# A helical minibinder on the surface of MacB

The starting design is a 67-residue minibinder whose first two helices lie against MacB, the macrolide export ATP-binding/permease protein.

Target sequence: MLTVKDLHKSYQVGKTTYEVLKGVSLTVEKGEFVAVMGPSGSGKTTLLNCISCYIPIDSGEIMLGDRQLANLSEDALAKVRNRQLGFVFQDFLLLDGLTVRENILLPAIIGGAVTGQTEARADQLCDVFGISAIRDKYPAEISGGEKQRTAVARALINHPLLILADEPTGNLDSKSSRAVIRSFEQAKESLEATIFMVTHDSFAASFCDRVVILRDGVVWRTLEKGATDRTAFQDQLLDAIRDMGKE

Starting binder: MTEDERKIARAAETARRFFRKYGPPKNRAAFELLFFYLRMQLPPEYHDELYEALREAVEEVEEEMRR

A model of the two together, with the target as the first chain:
């Protein structure tokens, strides 16, 4: 589904070049839930921005589905962002002036593509995430957990190939974090969603199928959950992070 | 008008129609979320110009609603 190969990205500030990604390679298979972890300055956000078509790469390849992103015109990249990527934000940013259902439709409303099929999709997503009863309510009238499920549903409205999540559990307690992750698991199980999450939170990452750890712009280690239970996998992630700090 | 200027104008007009229907954004977070979705339609080098066009669109609709 997603293939990143030998990805390089630098920034120019004045006369100084700051190399942020130094040959990052990773893959995400269809239906996988993958996290990228790393300390501040590791390149996590830059990697997310490159995959999202928000910033250009300096060299390397990003393959999304059958498409090599580096070969696309700016018009084609805009279509990738709008139609093939879904986005989940840290704070579940919903528009208070829109109902739950309208918030789910927001990417289609902005894109000028609301149809009967899009509206039926919004209703289907409400069913999948258990928010049908509140679909006509406004964000001020619903719980934080219901806001979270609404934001995940919104990311899925355009049938994206890949969901990009930027610190989706941010400053949440463990109960709230689990609820957000359950929404991603529901998307994966019910809709075969493919999910790429950037996080510093080992609890959130422990629910993923694989975790890629970045350090100083390179892949330091990749851990696969496999048959390991969540708690044991979290311990493995914490151990890996401690080992990275000793090097 | 260049093609990129036309894209910005279309995005601003989309925003004005949205604001007239659902109300202009009441705070910075709401504005930034709308900007995020609208900017997806444009190359990054035009995002600053889009941001200003959207600020103008908000002010225009707010003035219309006060009349």
């Amino acid at each position: 589904m997603l293939t990143v190969k030998d990805l390089h990205k630098s920034y120019q500030v004045g006369k100084t070049t700051y190399e942020v990604l130094k040959g990052v390679s990773l893959t995400v298979e269809k239906g996988e839930f993958v996290a990228v972890m790393g300390p501040s300055g590791s390149g996590k956000t830059t990697l997310l921005n490159c995959i999202s078509c928000y910033i250009p790469i300096d060299s390397g390849e990003i393959m999304l589905g059958d498409r090599q992103l580096a070969n696309l015109s700016e018009d084609a990249l805009a279509k990738v962002r709008n139609r093939q990527l879904g986005f989940v934000f840290q704070d579940f940013l919903l528009l208070d002036g829109l109902t739950v259902r309208e918030n789910i439709l927001l990417p289609a409303i902005i894109g000028g593509a609301v149809t009967g099929q899009t509206e039926a999709r919004a209703d289907q997503l409400c069913d999948v995430f258990g928010i049908s009863a509140i679909r006509d309510k406004y964000p001020a009238e619903i719980s934080g957990g219901e806001k979270q499920r609404t934001a995940v549903a919104r990311a899925l409205i355009n049938h994206p190939l890949l969901i990009l999540a930027d610190e989706p559990t941010g400053n949440l307690d463990s109960k709230s974090s689990r609820a957000v992750i359950r929404s991603f698991e529901q998307a994966k199980e019910s809709l075969e969603a493919t999910i790429f999450m950037v996080t510093h939170d080992s609890f959130a990452a422990s629910f993923c199928d694989r975790v890629v750890i970045l350090r100083d712009g390179v892949v330091w280690r990749t851990l696969e959950k496999g048959a390991t239970d969540r708690t044991a996998f979290q311990d493995q992630l914490l151990d890996a992070i401690r080992d990275m700090g000793k090097e | 008008m260049t093609e990129d200027e036309r894209k910005i104008a279309r995005a601003a007009e989309t925003a004005r129609r949205f604001f007239r229907k659902y109300g202009p954004p009441k705070n910075r977070a709401a504005f930034e979320l709308l900007f995020f979705y609208l900017r997806m339609q444009l190359p990054p080098e035009y995002h600053d110009e889009l941001y200003e066009a959207l600020r103008e669109a908000v002010e225009e609709v707010e003035e219309e609603m006060r009349r």

Helix 2 supplies most of the interface. Its Leu33, Leu34, Phe36, Tyr37 and Leu38 cover a hydrophobic target surface that includes Phe87, Phe89, Leu93, Leu95, Leu106 and Ile110, while its far end approaches the target's Tyr54, Arg81 and Asn82. From helix 1, Phe18 and Tyr22 rest against the target's Leu98 and Ile109, and Lys7 forms a salt bridge with the target's Asp75.

All structures and effects on binding here are computed predictions, not measurements. Each variant is built on, and compared with, the best design so far, called the working design.

## Helix 2 and the loop beyond it

Does the A30V variant gain or lose affinity for MacB? It is predicted to lose a great deal. Ala30, early in helix 2, only grazes the target's Leu95, and with valine the binder has no reliable placement. There may be too little room for a branched side chain, or valine may weaken the helix.

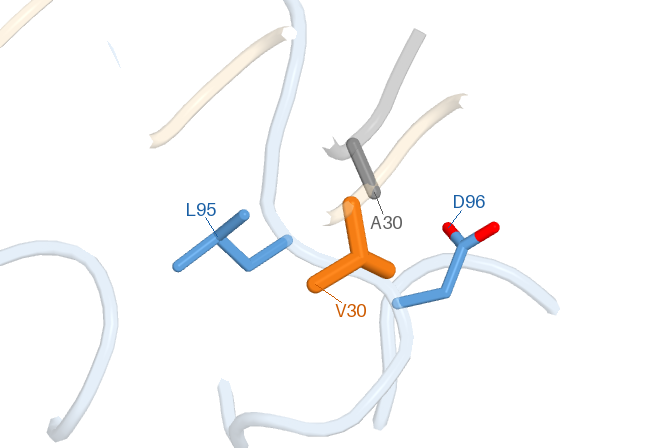
A30V, with the old side chain in gray, the new one in orange, and the target's Leu95 and Asp96 in blue. Throughout, dashed lines are the polar contacts of just the one model drawn; a bond that most other predictions lack is treated as absent in the text.

Is the L42V variant a tighter or a looser binder than the working design? Tighter, by prediction, so L42V is carried forward. Leu42, in the loop after helix 2, hydrogen-bonds through its backbone to the target's Arg81. Valine makes only glancing contact with that arginine and the target's Glu74, so the contacts do not explain the gain.

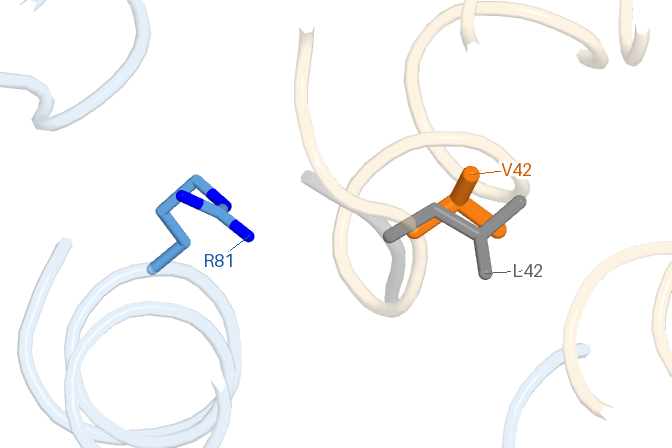
L42V beside the target's Arg81.

How does a variant combining F18D, Y37F and L38M fare? Far worse in the prediction, with no dependable binding position. In the working design, Phe18 lies among the target's Leu95, Leu98, Leu106, Ile109 and Ile110, Tyr37 hydrogen-bonds to the target's Arg154, and Leu38 leans on that same Ile110. Aspartate brings charge to a greasy patch, and phenylalanine lacks tyrosine's hydroxyl. Either could hurt, and their effects cannot be separated from methionine's.

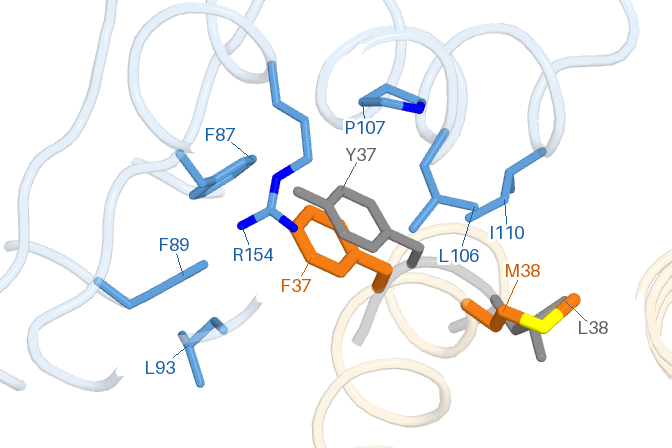
Y37F and L38M among target residues including Leu106, Pro107, Ile110 and Arg154.

What happens to binding when the binder carries R39W? It is expected to deteriorate sharply. Arg39, late in helix 2, lies against the target's Tyr54. Tryptophan keeps that contact and also reaches the target's Arg81, but the binder's Tyr37 loses its packing against the target's Arg154. The bulky ring may gain its extra contact by shifting the helix.

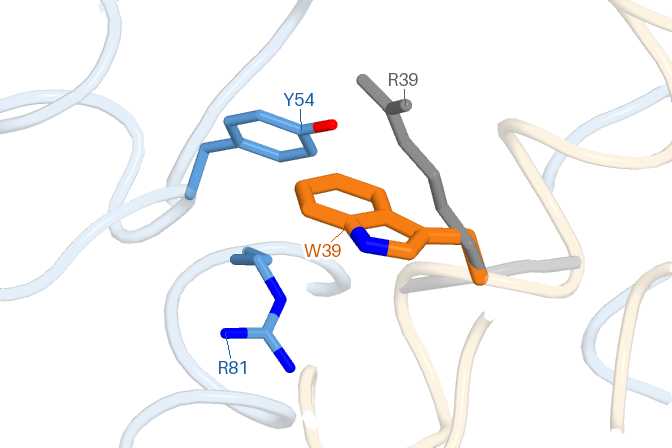
R39W with the target's Tyr54 and Arg81.

Does pairing F36Y with M40P raise or lower affinity? Predicted affinity falls steeply. At binder position 36, tyrosine keeps the target's Phe87 and Phe89 but loses Tyr54. At position 40, proline holds on to the target's Arg81 but gives up methionine's contacts with Asn82 and Phe87. Proline lacks the backbone NH that helices rely on and may distort helix 2, though neither substitution is tested alone.

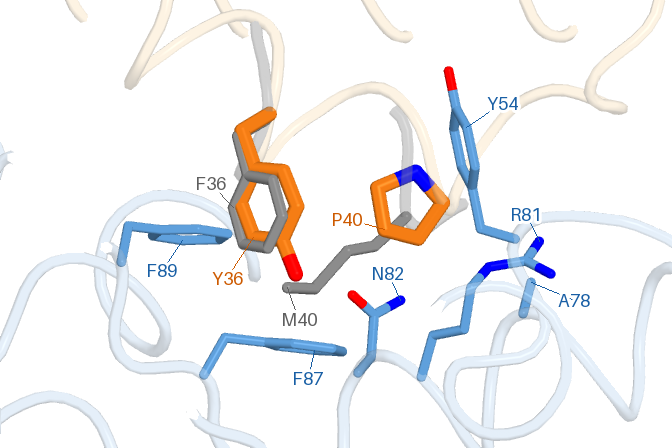
M40P and F36Y near the target's Tyr54, Arg81, Asn82, Phe87 and Phe89.

Is binding tighter or looser with L38F, M40Q and Q41A together? It is modelled as tighter, and all three helix 2 substitutions join the working design. Phe38 takes over leucine's contact with the target's Ile110. Gln40 keeps the backbone hydrogen bond and packing with the target's Arg81, though not methionine's other contacts, and Ala41, like the glutamine before it, only skims the surface. The binder's Leu33 also loses touch with the target's Leu106. A broader hydrophobic face at 38 or helix-friendly alanine at 41 might help, but the contacts show no clear cause.

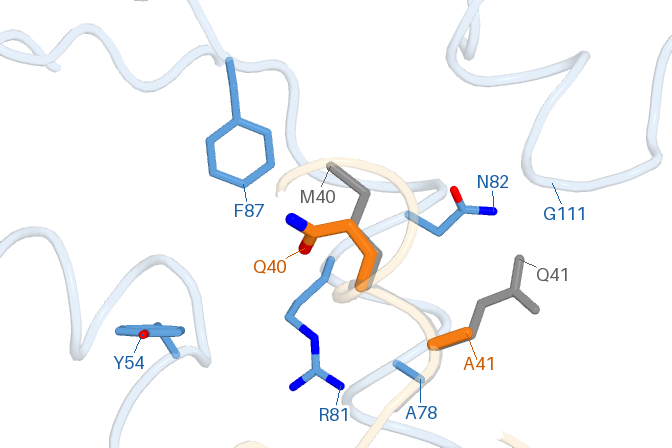
M40Q and Q41A near the target's Ala78, Arg81, Asn82 and Gly111.

How does Q40Y fare against this new working design? Its predicted binding is much worse. Tyrosine preserves glutamine's interactions with the target's Arg81 and adds one with Tyr54, while at the other end of helix 2, Ala29 comes away from the target's Leu93. As with R39W, a large ring may disturb how the rest of the helix sits.

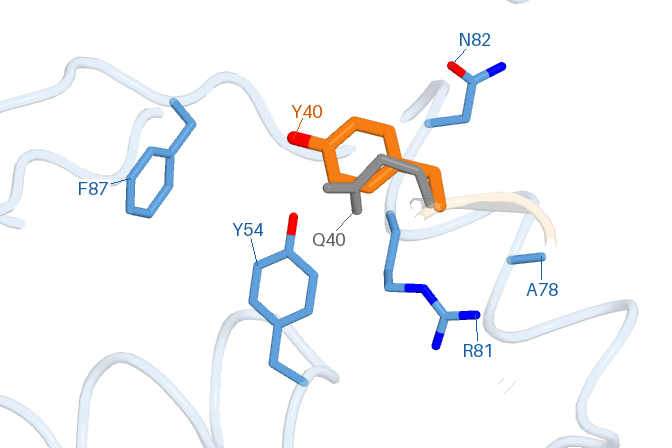
Q40Y with target residues including Tyr54, Arg81 and Asn82.

## The central patch and its edge at Tyr54

What becomes of binding with L33Q, F36V and Y37W? It is predicted to deteriorate badly, and no convincing complex emerges. Leu33 normally nestles among the target's Phe89, Leu93, Leu94, Leu95 and Arg154; Phe36 meets the target's Phe87 and Phe89; and Tyr37 covers the target's Leu106, Pro107 and Ile110. The variant makes the first polar, shrinks the second and enlarges the third, plausibly spoiling the fit in several ways.

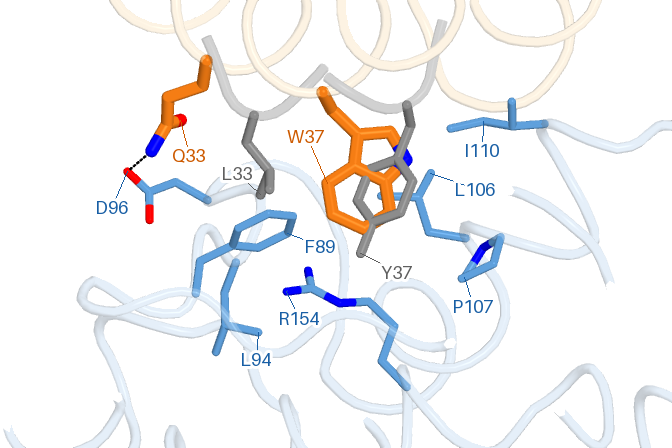
Y37W and L33Q among the target's Phe89, Leu94, Leu106, Ile110 and Arg154.

Does the variant with R39G and P43A gain or lose affinity? It gains predicted affinity and becomes the working design. Glycine gives up arginine's contact with the target's Tyr54, while alanine in the loop keeps proline's contact with the target's Glu74. The binder's Gln40 now settles against the target's Asn82 and hydrogen-bonds both to it and to the backbone of Arg81. A freer binder backbone may allow this fit, though either substitution could be responsible.

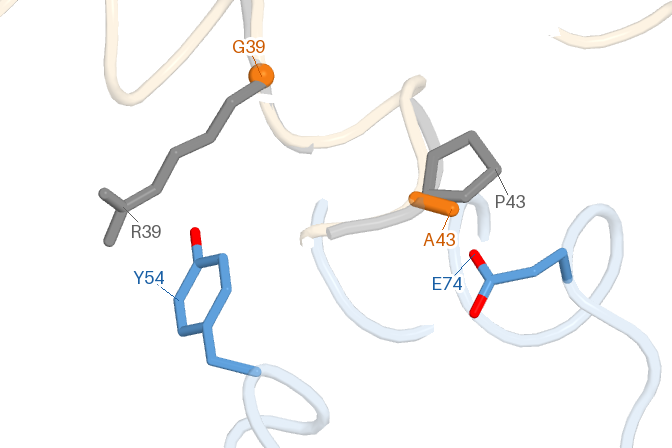
P43A and R39G with the target's Tyr54 and Glu74.

Do L33Y and L34A make a tighter or a looser binder? A far looser one is predicted, with no trustworthy docked arrangement. Both binder leucines touch the target's Leu95, and Leu33 also meets its Phe89, Leu93 and Arg154. Tyrosine may be too large for that space, while alanine removes hydrophobic surface next door.

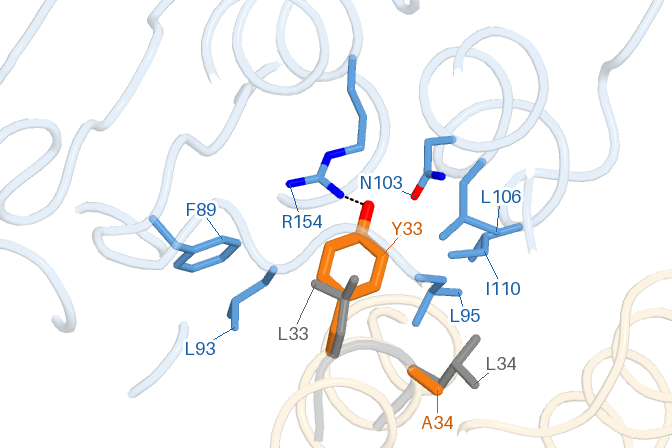
L33Y and L34A near the target's Phe89, Leu93, Leu95 and Arg154.

## The binder's periphery and the patch around Ile110

How does the binder fare with A11Q, E32Q and M65R? About equally in the prediction, so the working design stays. These positions lie in helices 1, 2 and 3 respectively, and none makes lasting contact with MacB before or after. That probably explains why even changes of charge matter little.

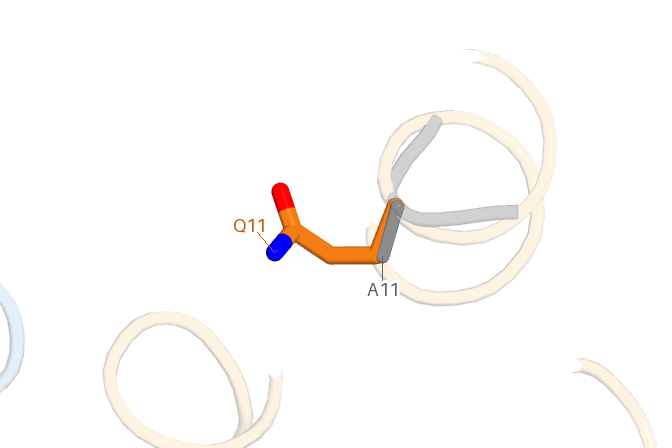
A11Q, with no target residue close enough to be drawn.

What happens to binding with F38N? It is expected to weaken. Asparagine still touches the target's Ile110, as phenylalanine does, but a small polar amide is a poor partner for a hydrocarbon side chain. This lone substitution suggests that binder position 38 benefits from hydrophobic surface, beyond simply making contact.

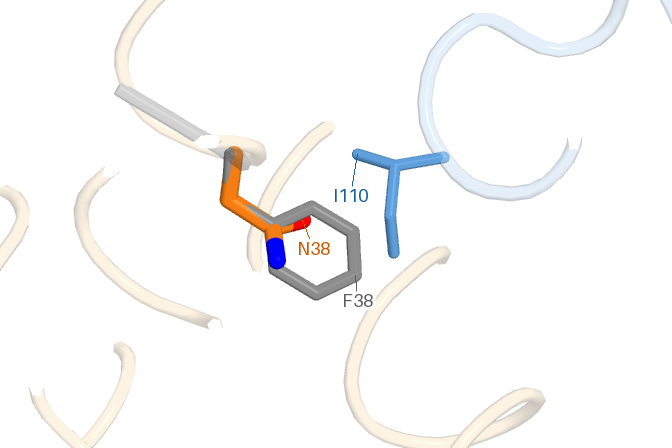
F38N beside the target's Ile110.

Is affinity gained or lost with F36M and Y37E? The computed loss is large, and the binder's placement becomes uncertain. Phe36 ordinarily sits among the target's aromatic Tyr54, Phe87 and Phe89, and methionine offers them no ring. Glutamate could in principle pair with the target's Arg154, but it would put charge where Tyr37 covers the target's Leu106, Pro107 and Ile110. Both substitutions may contribute.

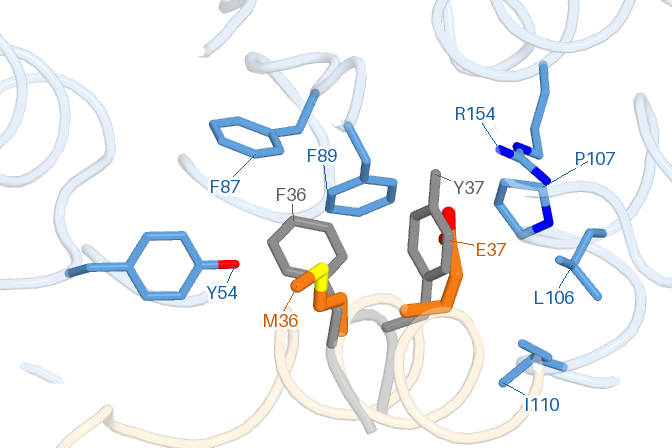
Y37E and F36M with the target's Tyr54, Phe87, Phe89, Leu106, Ile110 and Arg154.

Is the variant with F18Q and F38I tighter or looser? Much looser, as modelled. Gln18 keeps none of phenylalanine's steady contacts with the target's Leu95, Leu98, Leu106 and Ile109, and Ile38 merely brushes the target's Ile110. The binder's Tyr22 and Pro44 also lose the target's Ile109 and Tyr54, respectively. Together with the earlier F18D variant, this suggests that position 18 needs to be hydrophobic, although neither variant isolates it.

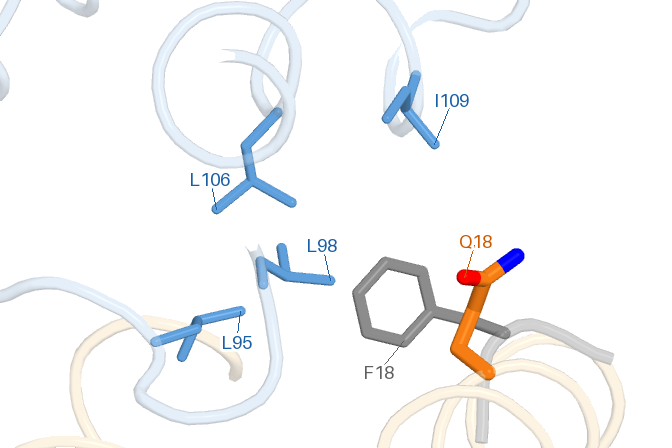
F18Q facing the target's Leu95, Leu98, Leu106 and Ile109.

## Along the contact face of helix 2

How does A29S compare with the working design? Predicted binding is about level, and the substitution is not kept. Near the start of helix 2, alanine lightly touches the target's Leu93, and serine sits more firmly against it. This edge position seems to accept either small side chain.

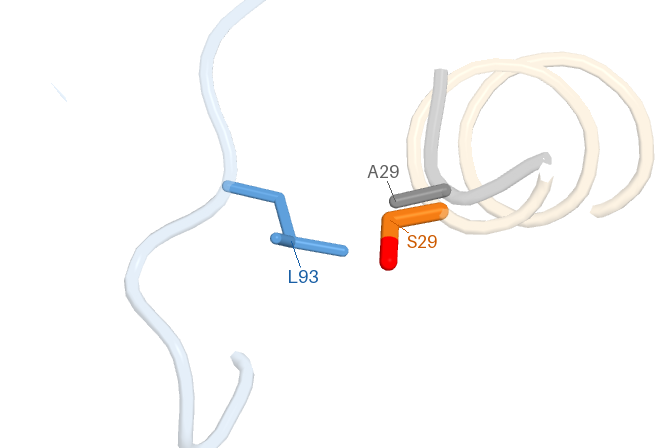
A29S beside the target's Leu93.

What happens when the binder carries Y37W and A41F? Predicted binding deteriorates greatly. Trp37 keeps tyrosine's hydrophobic partners and adds the target's Phe87 and Phe89, but loses both packing and hydrogen bonding with Arg154. Where Ala41 only grazes the target's Ala78, Phe41 presses against its Asn82, Ile110 and Gly111. Meanwhile, the binder's Leu33 leaves the target's Arg154, and Gln40 loses its hydrogen bonds to the target's Asn82 and Arg81 backbone. The added bulk seems to displace interactions worth more than the new contacts.

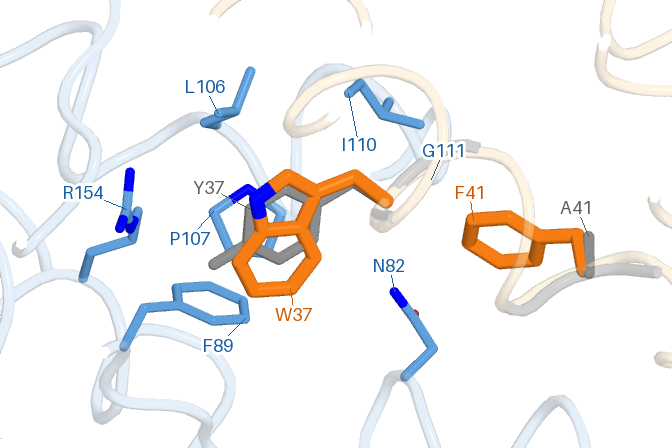
Y37W and A41F among the target's Asn82, Phe89, Ile110, Gly111 and Arg154.

## The whole interface

The best design overall carries L38F, R39G, M40Q, Q41A, L42V and P43A. It is predicted to bind far better than the starting design, with a confidently modelled interface.

Final binder: MTEDERKIARAAETARRFFRKYGPPKNRAAFELLFFYFGQAVAPEYHDELYEALREAVEEVEEEMRR

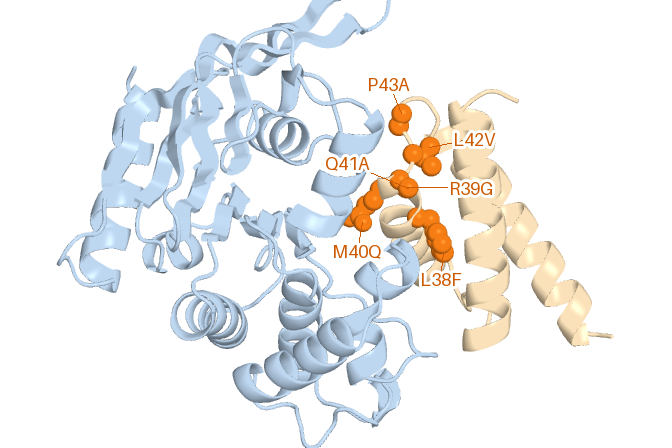
The final complex, with the target in pale blue, the binder in pale orange, and side chains that differ from the start as orange spheres.

The predictions favor a binder that covers MacB's hydrophobic surface with closely fitting side chains: Phe18 and Tyr22 from helix 1, and Leu33, Leu34, Phe36, Tyr37 and Phe38 from helix 2. Tyrosine appears to suit position 37 because it combines a ring for packing with a hydrogen bond to the target's Arg154. Most of this evidence comes from combined substitutions, and only the preference for phenylalanine over asparagine at 38 is isolated. The binder's Tyr22 and salt-bridging Lys7 go untested.

Where helix 2 ends, the favored combination is a glutamine at 40, able to hydrogen-bond with the target's Arg81 and Asn82, surrounded by compact residues: glycine at 39, alanine at 41 and 43, and valine at 42.

The predictions argue against polar or charged replacements in the hydrophobic patch, valine at 30, large rings at 39 or 40, and possibly proline at 40 or extra bulk at 33, 37 and 41. They favor keeping the central packing and its neighboring hydrogen bonds intact over simply touching more of MacB.